# Minibinder substitutions against dephospho-CoA kinase

The target is dephospho-CoA kinase from Aquificaceae.

Target sequence: MKHNWEDYKEKVLKLRDIFKKRNEGTETEVEVVLPGEEGYSSEVGVPYVRVRYYVDDHYHERRIDLYEYHLKKDIQDLVNLIEHFVQEFEMEIDQSEYGGG

Starting binder sequence: HHEEEEEKKRLAEELKEAEREERRIIRELIEKYGNNPELEKYYKKLQQLKFKYRRLLEKATSPAGKRKQIAEYRRDIQAIVREFEAEQ

Here is the predicted structure of the unmutated complex.
Amino acid sequence: MKHNWEDYKEKVLKLRDIFKKRNEGTETEVEVVLPGEEGYSSEVGVPYVRVRYYVDDHYHERRIDLYEYHLKKDIQDLVNLIEHFVQEFEMEIDQSEYGGG
Amino acid sequence: HHEEEEEKKRLAEELKEAEREERRIIRELIEKYGNNPELEKYYKKLQQLKFKYRRLLEKATSPAGKRKQIAEYRRDIQAIVREFEAEQ
Repeated sequence: MKHNWEDYKEKVLKLRDIFKKRNEGTETEVEVVLPGEEGYSSEVGVPYVRVRYYVDDHYHERRIDLYEYHLKKDIQDLVNLIEHFVQEFEMEIDQSEYGGG
Repeated sequence: HHEEEEEKKRLAEELKEAEREERRIIRELIEKYGNNPELEKYYKKLQQLKFKYRRLLEKATSPAGKRKQIAEYRRDIQAIVREFEAEQ
């Protein structure tokens, strides 16, 4: 069932501002992308978080679609969920890059 | 404001260098001690440290405070490495 993410637009924009500030100067880009924006590339039509982790001369990328059950969360809970995903992603990539035995 | 923008830029580069240093250290530890079962424990400590400082730096309100946090991050990286190596 699709819901109109625009009911949560203020929260999504706030989420974007939080990660823009949190990831400034880090090796990880965490970008919140809205339907209708240039560069939006999902078939689902919901906002998503694009995570790019830069390692040496390349990067790894993953996407988290933000469905209504995410958007209903308190903003801090949603931030914590995304941070947990980013942390697990970086650990997975680091292990694959260097053979975490 | 020109002066503030330059300091913001320097701080961003200092943090980037600190995260690169941590990754370089992790690479070196894996290369040197890769079969050591205790290495995973210290790797997790380093990852937790990185995300702790990402959160603290987001909350910091002054350039001086941010610079202090980055310096503490670098110091804490070395403390974790020294703790691991002392146990070997």

All structures and binding effects described here are computed predictions, not experimental measurements.

## Y43L and E58R

Y43L with E58R, both in the binder's second helix, is predicted to bind far worse than the starting design. Binder Y43 packs against target M91 and D94 and hydrogen-bonds to both, whereas leucine only touches target Q95. Binder E58 forms a salt bridge with target R22; arginine reaches target E83 but puts like charges together at R22. Either substitution could be responsible.

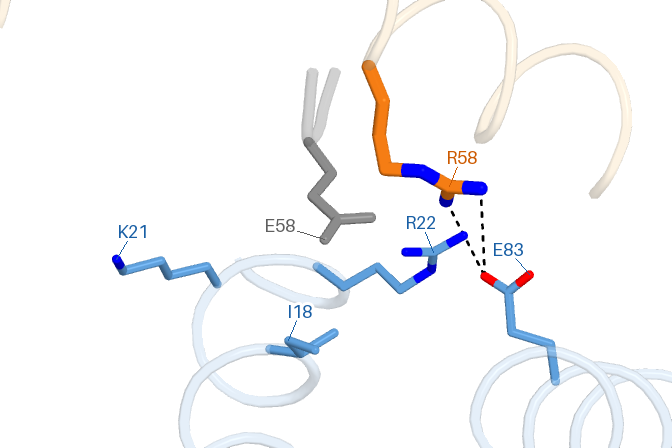
E58R near target I18, K21, R22 and E83, with the old side chain gray, the new one orange and target residues blue. Each close-up shows one of several predicted models, with close polar atoms joined by dashes; only those that persist from model to model count as bonds in the text.

## Y43I and E58R

Pairing Y43I with E58R also makes the modelled interaction much weaker. Isoleucine makes no lasting contact with the target, and binder R58 again sits close to target R22. Both variants remove the tyrosine and add a likely repulsion, so these costs cannot be separated. The starting design remains the running best.

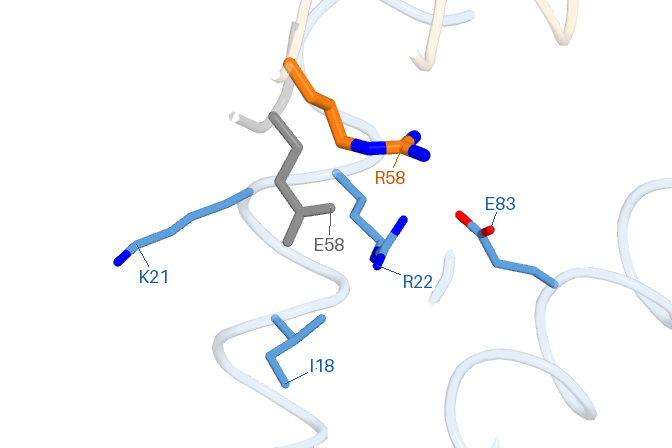
E58R in the Y43I variant, with target I18, K21, R22 and E83.

## F51Y

F51Y, in the second helix, is computed to be unfavorable. Binder F51 lies against E83, V86, Q87 and E90 on a target helix. Tyrosine adds a hydrogen bond to E90 but loses V86, and binder K16 loses its backbone hydrogen bond to target G25. Accommodating the hydroxyl may cost more in fit than its new bond returns.

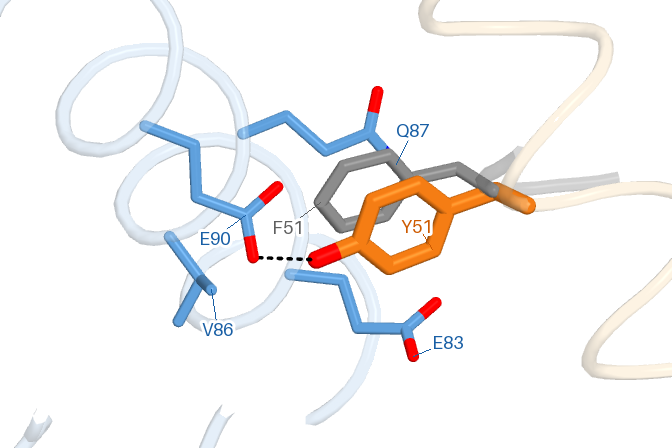
F51Y beside target E83, V86, Q87 and E90.

## R54Y

With R54Y, predicted affinity is far lower. From the second helix, binder R54 packs against target T26, hydrogen-bonds to T28 and forms a salt bridge with E90, linking a loop, a strand and a helix. The variant has no reliably modelled binding position, plausibly because a rigid, neutral ring cannot reproduce those links.

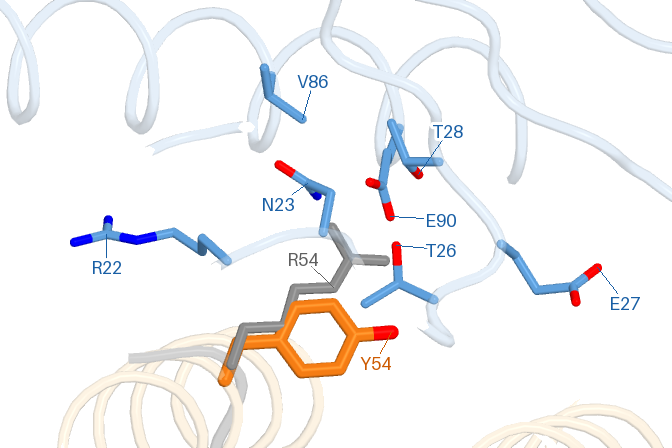
R54Y overlaid on the earlier design's pose, with target T26, T28, E90 and their neighbors.

## R54K

R54K is likewise predicted to bind far worse, and its placement on the target is uncertain. Lysine keeps the positive charge, so charge alone appears insufficient. Arginine's longer reach and broad guanidinium group probably let it engage target T28 and E90 at once.

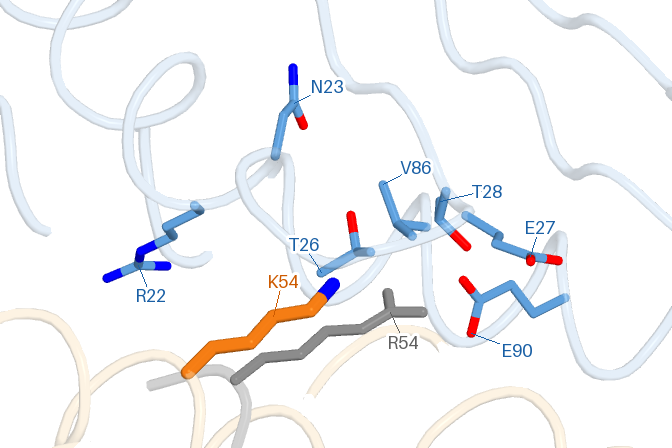
R54K among target R22, N23, T26, E27, T28, V86 and E90.

## I26V

I26V, in the first helix, is computed to be favorable and becomes the running best. Binder I26 has no persistent target contact, while the smaller valine packs against target Y98. Neighboring binder R27 loses its hydrogen bond to Y98 but still rests against it. Removing a methyl group may let the ring settle more closely against the helix.

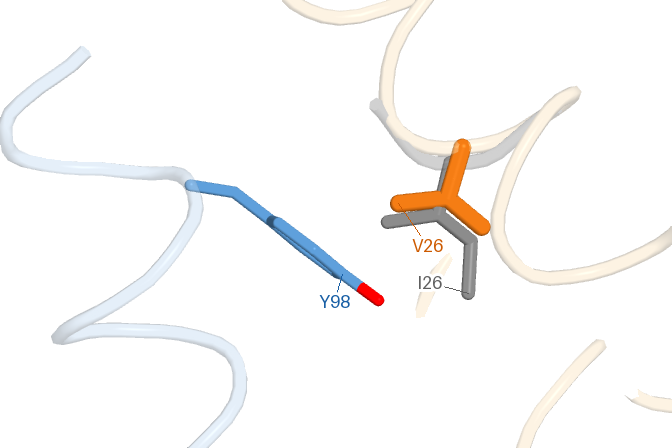
I26V next to target Y98.

## R23Q and Q47E

The modelled interaction gets much weaker with R23Q and Q47E, and no dependable pose emerges. In the running best, binder R23 forms a salt bridge with target E27, hydrogen-bonds to the backbone of target Y54, and packs against V55 and Y98. Glutamine is shorter and uncharged. Binder Q47 touches target M91, and glutamate there brings negative charge toward an acidic helix. Either could contribute.

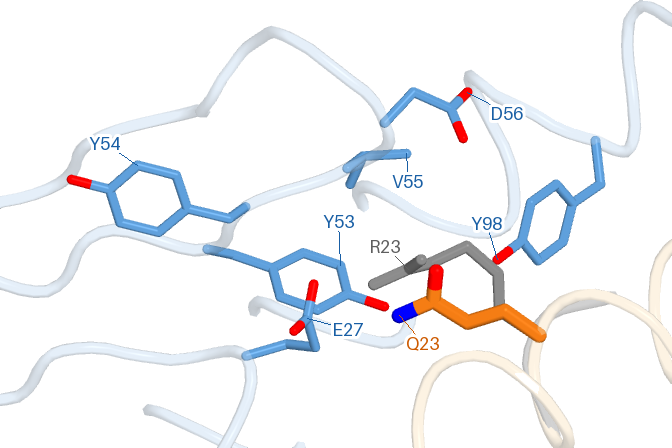
R23Q overlaid on the earlier design's pose, with target E27, Y53, Y54, V55, D56 and Y98.

## R54L

R54L is computed to be strongly unfavorable, leaving the binding geometry unresolved. Leucine offers a hydrophobic surface but can neither hydrogen-bond to target T28 nor pair with E90. Nonpolar packing seems a poor replacement for those interactions.

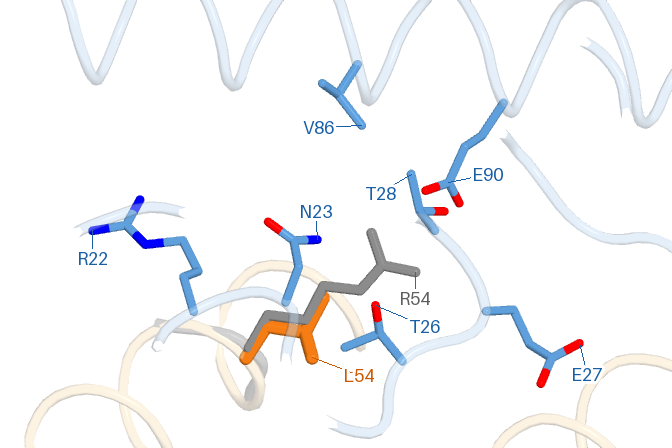
R54L overlaid on the earlier design's pose, near target T26, T28, V86 and E90.

## R27K and R55E

Predicted affinity is much lower for R27K with R55E. Binder K27 still touches target Y98 but lacks the arginine's salt bridge to D56, and binder V26 loses contact with Y98. On the second helix, E55 stays against target R22 but gives up the salt bridge to E83. Each helix loses a charge pair, and this variant cannot show which matters more.

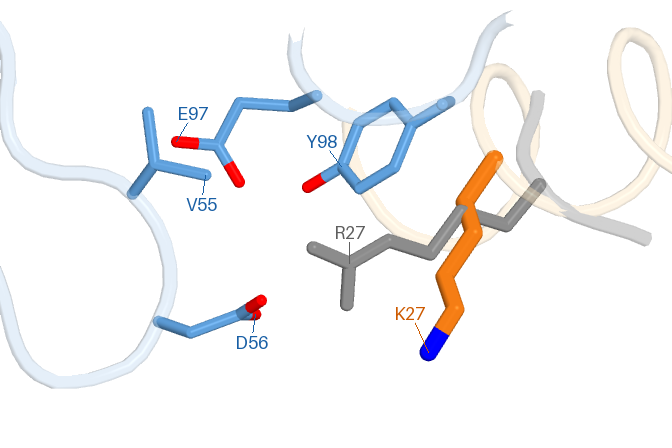
R27K with target V55, D56, E97 and Y98.

## R54Q

R54Q is predicted to bind far worse than the running best. The binder adopts a different pose, with glutamine against target R62 instead of T26, T28 and E90. A shorter, neutral hydrogen-bond donor appears unable to hold the original arrangement.

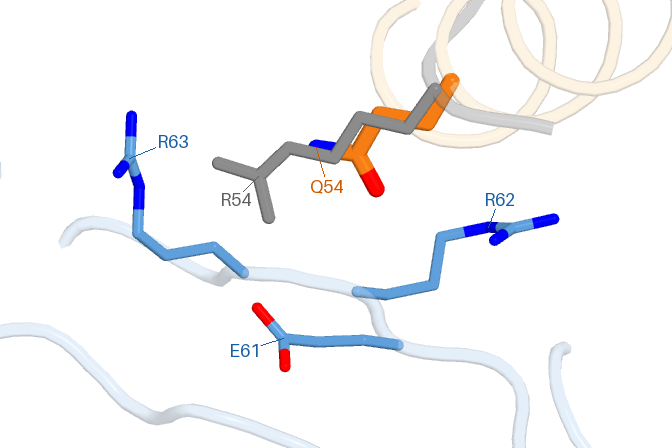
R54Q near target E61, R62 and R63, with the old binder overlaid on the new pose.

## L15G and E58A

The modelled interaction gets stronger with L15G and E58A, and both join I26V in the running best. In the first helix, glycine only grazes target G25, where leucine packed. Binder A58 keeps contact with target R22 but loses the salt bridge and the contact with K21. Meanwhile, binder K16 gains packing against target G25 and T26, and binder L57 against G25.

Smaller side chains may let this target loop nestle closer to both helices, though neither substitution can be credited alone. The salt bridge at 58 is evidently dispensable here, so any harm from E58R more likely reflects its bulk or positive charge.

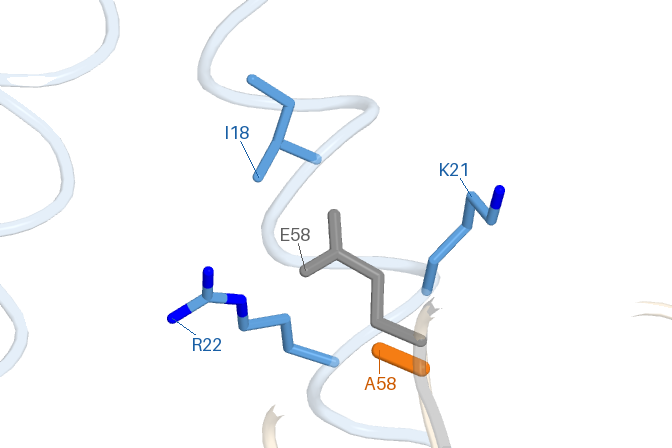
E58A beside target I18, K21 and R22.

## R20K

R20K, in the first helix, leaves predicted affinity about the same and is not carried forward. Lysine keeps the packing against target E27 but loses the salt bridge, while binder R27 gains one with target E97. The new pair may compensate, or the original may contribute little.

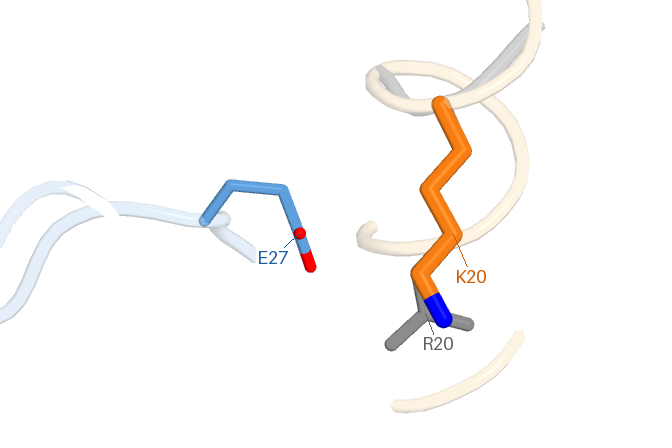
R20K alongside target E27.

## K8R and R55D

K8R with R55D is computed to be roughly neutral, so the running best stands. Binder K8 has no stable target contact at this stage, and arginine forms a salt bridge with target E24. Binder D55 pairs with target R22 in place of the arginine's partner, E83. Since an acid is tolerated here, the earlier loss with R27K and R55E may owe more to position 27, although K8R could be masking a cost.

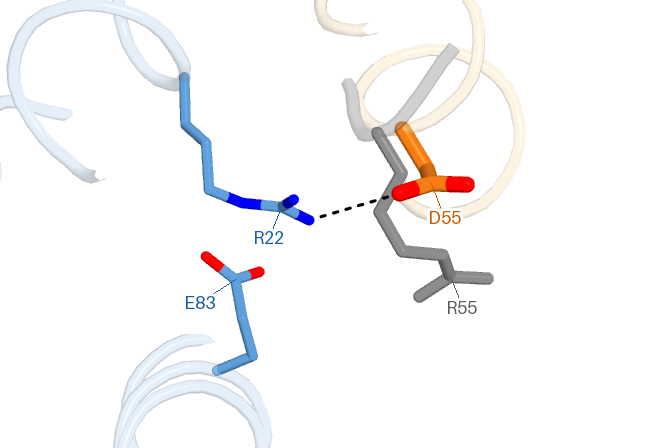
R55D with target R22 and E83.

## E19G and K50V

The variant combining E19G and K50V is predicted to bind far worse and cannot be placed with confidence. Binder E19, in the first helix, packs against target T26 and hydrogen-bonds to the backbone of E27. Binder K50, in the second, forms a salt bridge with target E90. Neither replacement side chain can make those polar bonds, and glycine may also loosen the helix. Their separate effects are unknown.

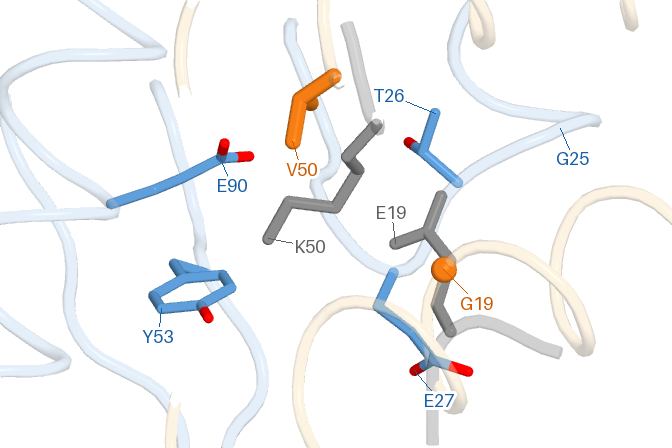
E19G and K50V with target G25, T26, E27, Y53 and E90.

## K16R and E19L

Predicted affinity is lower with K16R and E19L. Binder R16 preserves the lysine's contacts with target G25 and T26 and adds packing against E27. Binder L19 still touches T26 but cannot hydrogen-bond to the E27 backbone. That missing bond is the likelier cause, though the substitutions are not tested apart.

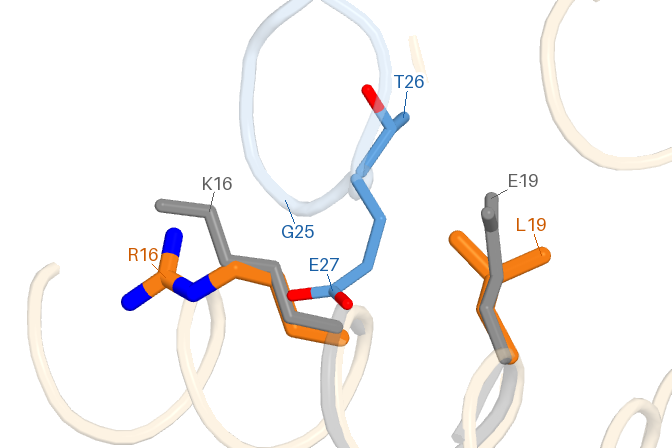
K16R and E19L along target G25, T26 and E27.

## E19W

E19W on its own makes the modelled interaction much weaker. Tryptophan packs against target T26 and E27 but loses the hydrogen bond to the backbone. Binder R54 also leaves target T28 and E90 for R22 and N23. The bulky ring probably displaces the arginine, disrupting the polar contacts of both positions.

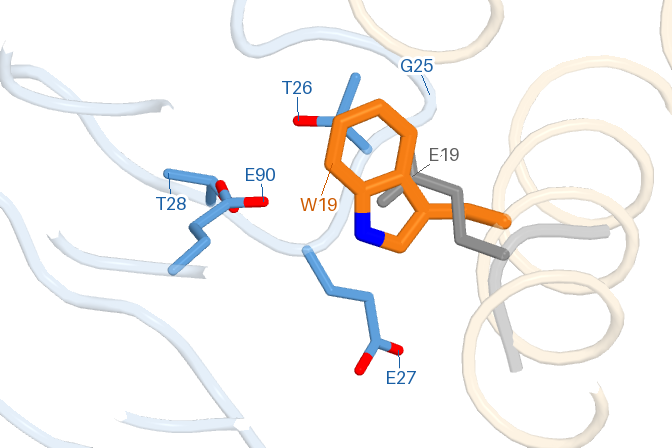
E19W with target G25, T26, E27, T28 and E90.

## E19D and R54E

E19D with R54E is computed to be strongly unfavorable, with no trustworthy pose. Aspartate keeps the charge at binder position 19 but may be too short to reach the target E27 backbone. Glutamate at 54 would face target E90 with a like charge. Given the other replacements of R54, that substitution could suffice to explain the result.

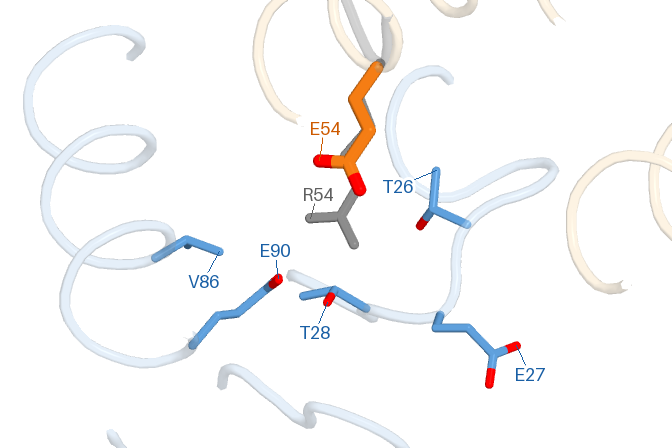
R54E overlaid on the earlier design's pose, with target T26, E27, T28, V86 and E90.

## A12R and R55H

A12R with R55H is predicted to bind about as well as the running best and is not kept. In the first helix, binder A12 only brushes target G25, while arginine packs against E24 and G25. Binder H55 loses the salt bridge to target E83 and scarcely reaches R22. The gain and loss may cancel, or both may be minor.

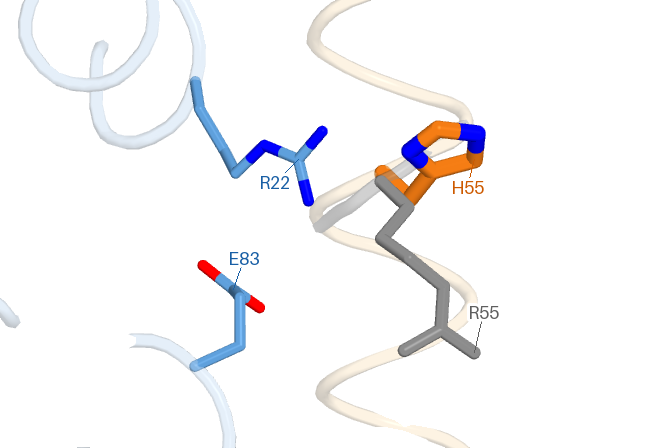
R55H near target R22 and E83.

## The resulting design

The best design overall carries L15G, I26V and E58A. It is predicted to bind far better than the starting design, and its interface is modelled with confidence.

Final binder sequence: HHEEEEEKKRLAEEGKEAEREERRIVRELIEKYGNNPELEKYYKKLQQLKFKYRRLLAKATSPAGKRKQIAEYRRDIQAIVREFEAEQ

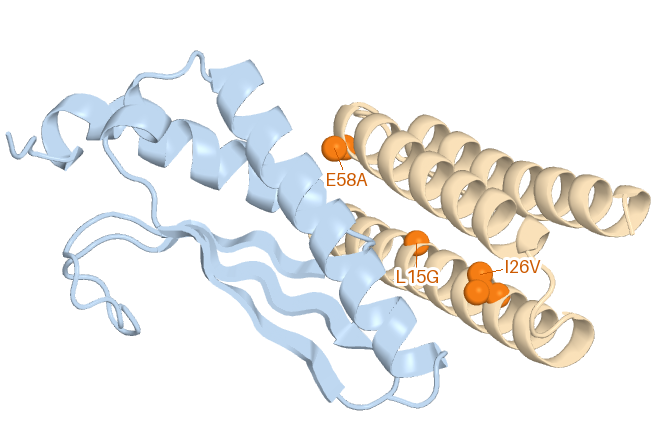
The whole final complex, with the target pale blue, the binder pale orange and side chains that differ from the start as orange spheres.

## What this target wants from a binder

The predictions most clearly favor arginine at binder position 54, linking target T26, T28 and E90; aromatic, aliphatic, amide and even lysine replacements all fare far worse. They also favor glutamate at 19, bonded to the target E27 backbone, and phenylalanine over tyrosine at 51, against target V86.

Binder R23 and R27 near target Y54, D56 and Y98, Y43 and Q47 against target M91, and K50 paired with target E90 also look worth preserving, although that evidence comes only from paired substitutions.

The predicted gains come from smaller side chains: valine at binder position 26 against target Y98, and glycine at 15 together with alanine at 58, beside target G25 and R22. Binder positions 8, 12, 20 and 55 appear more tolerant. The models argue against bulk at 19, probably against positive charge at 58, and against trading the polar bonds of E19 and R54 for packing alone.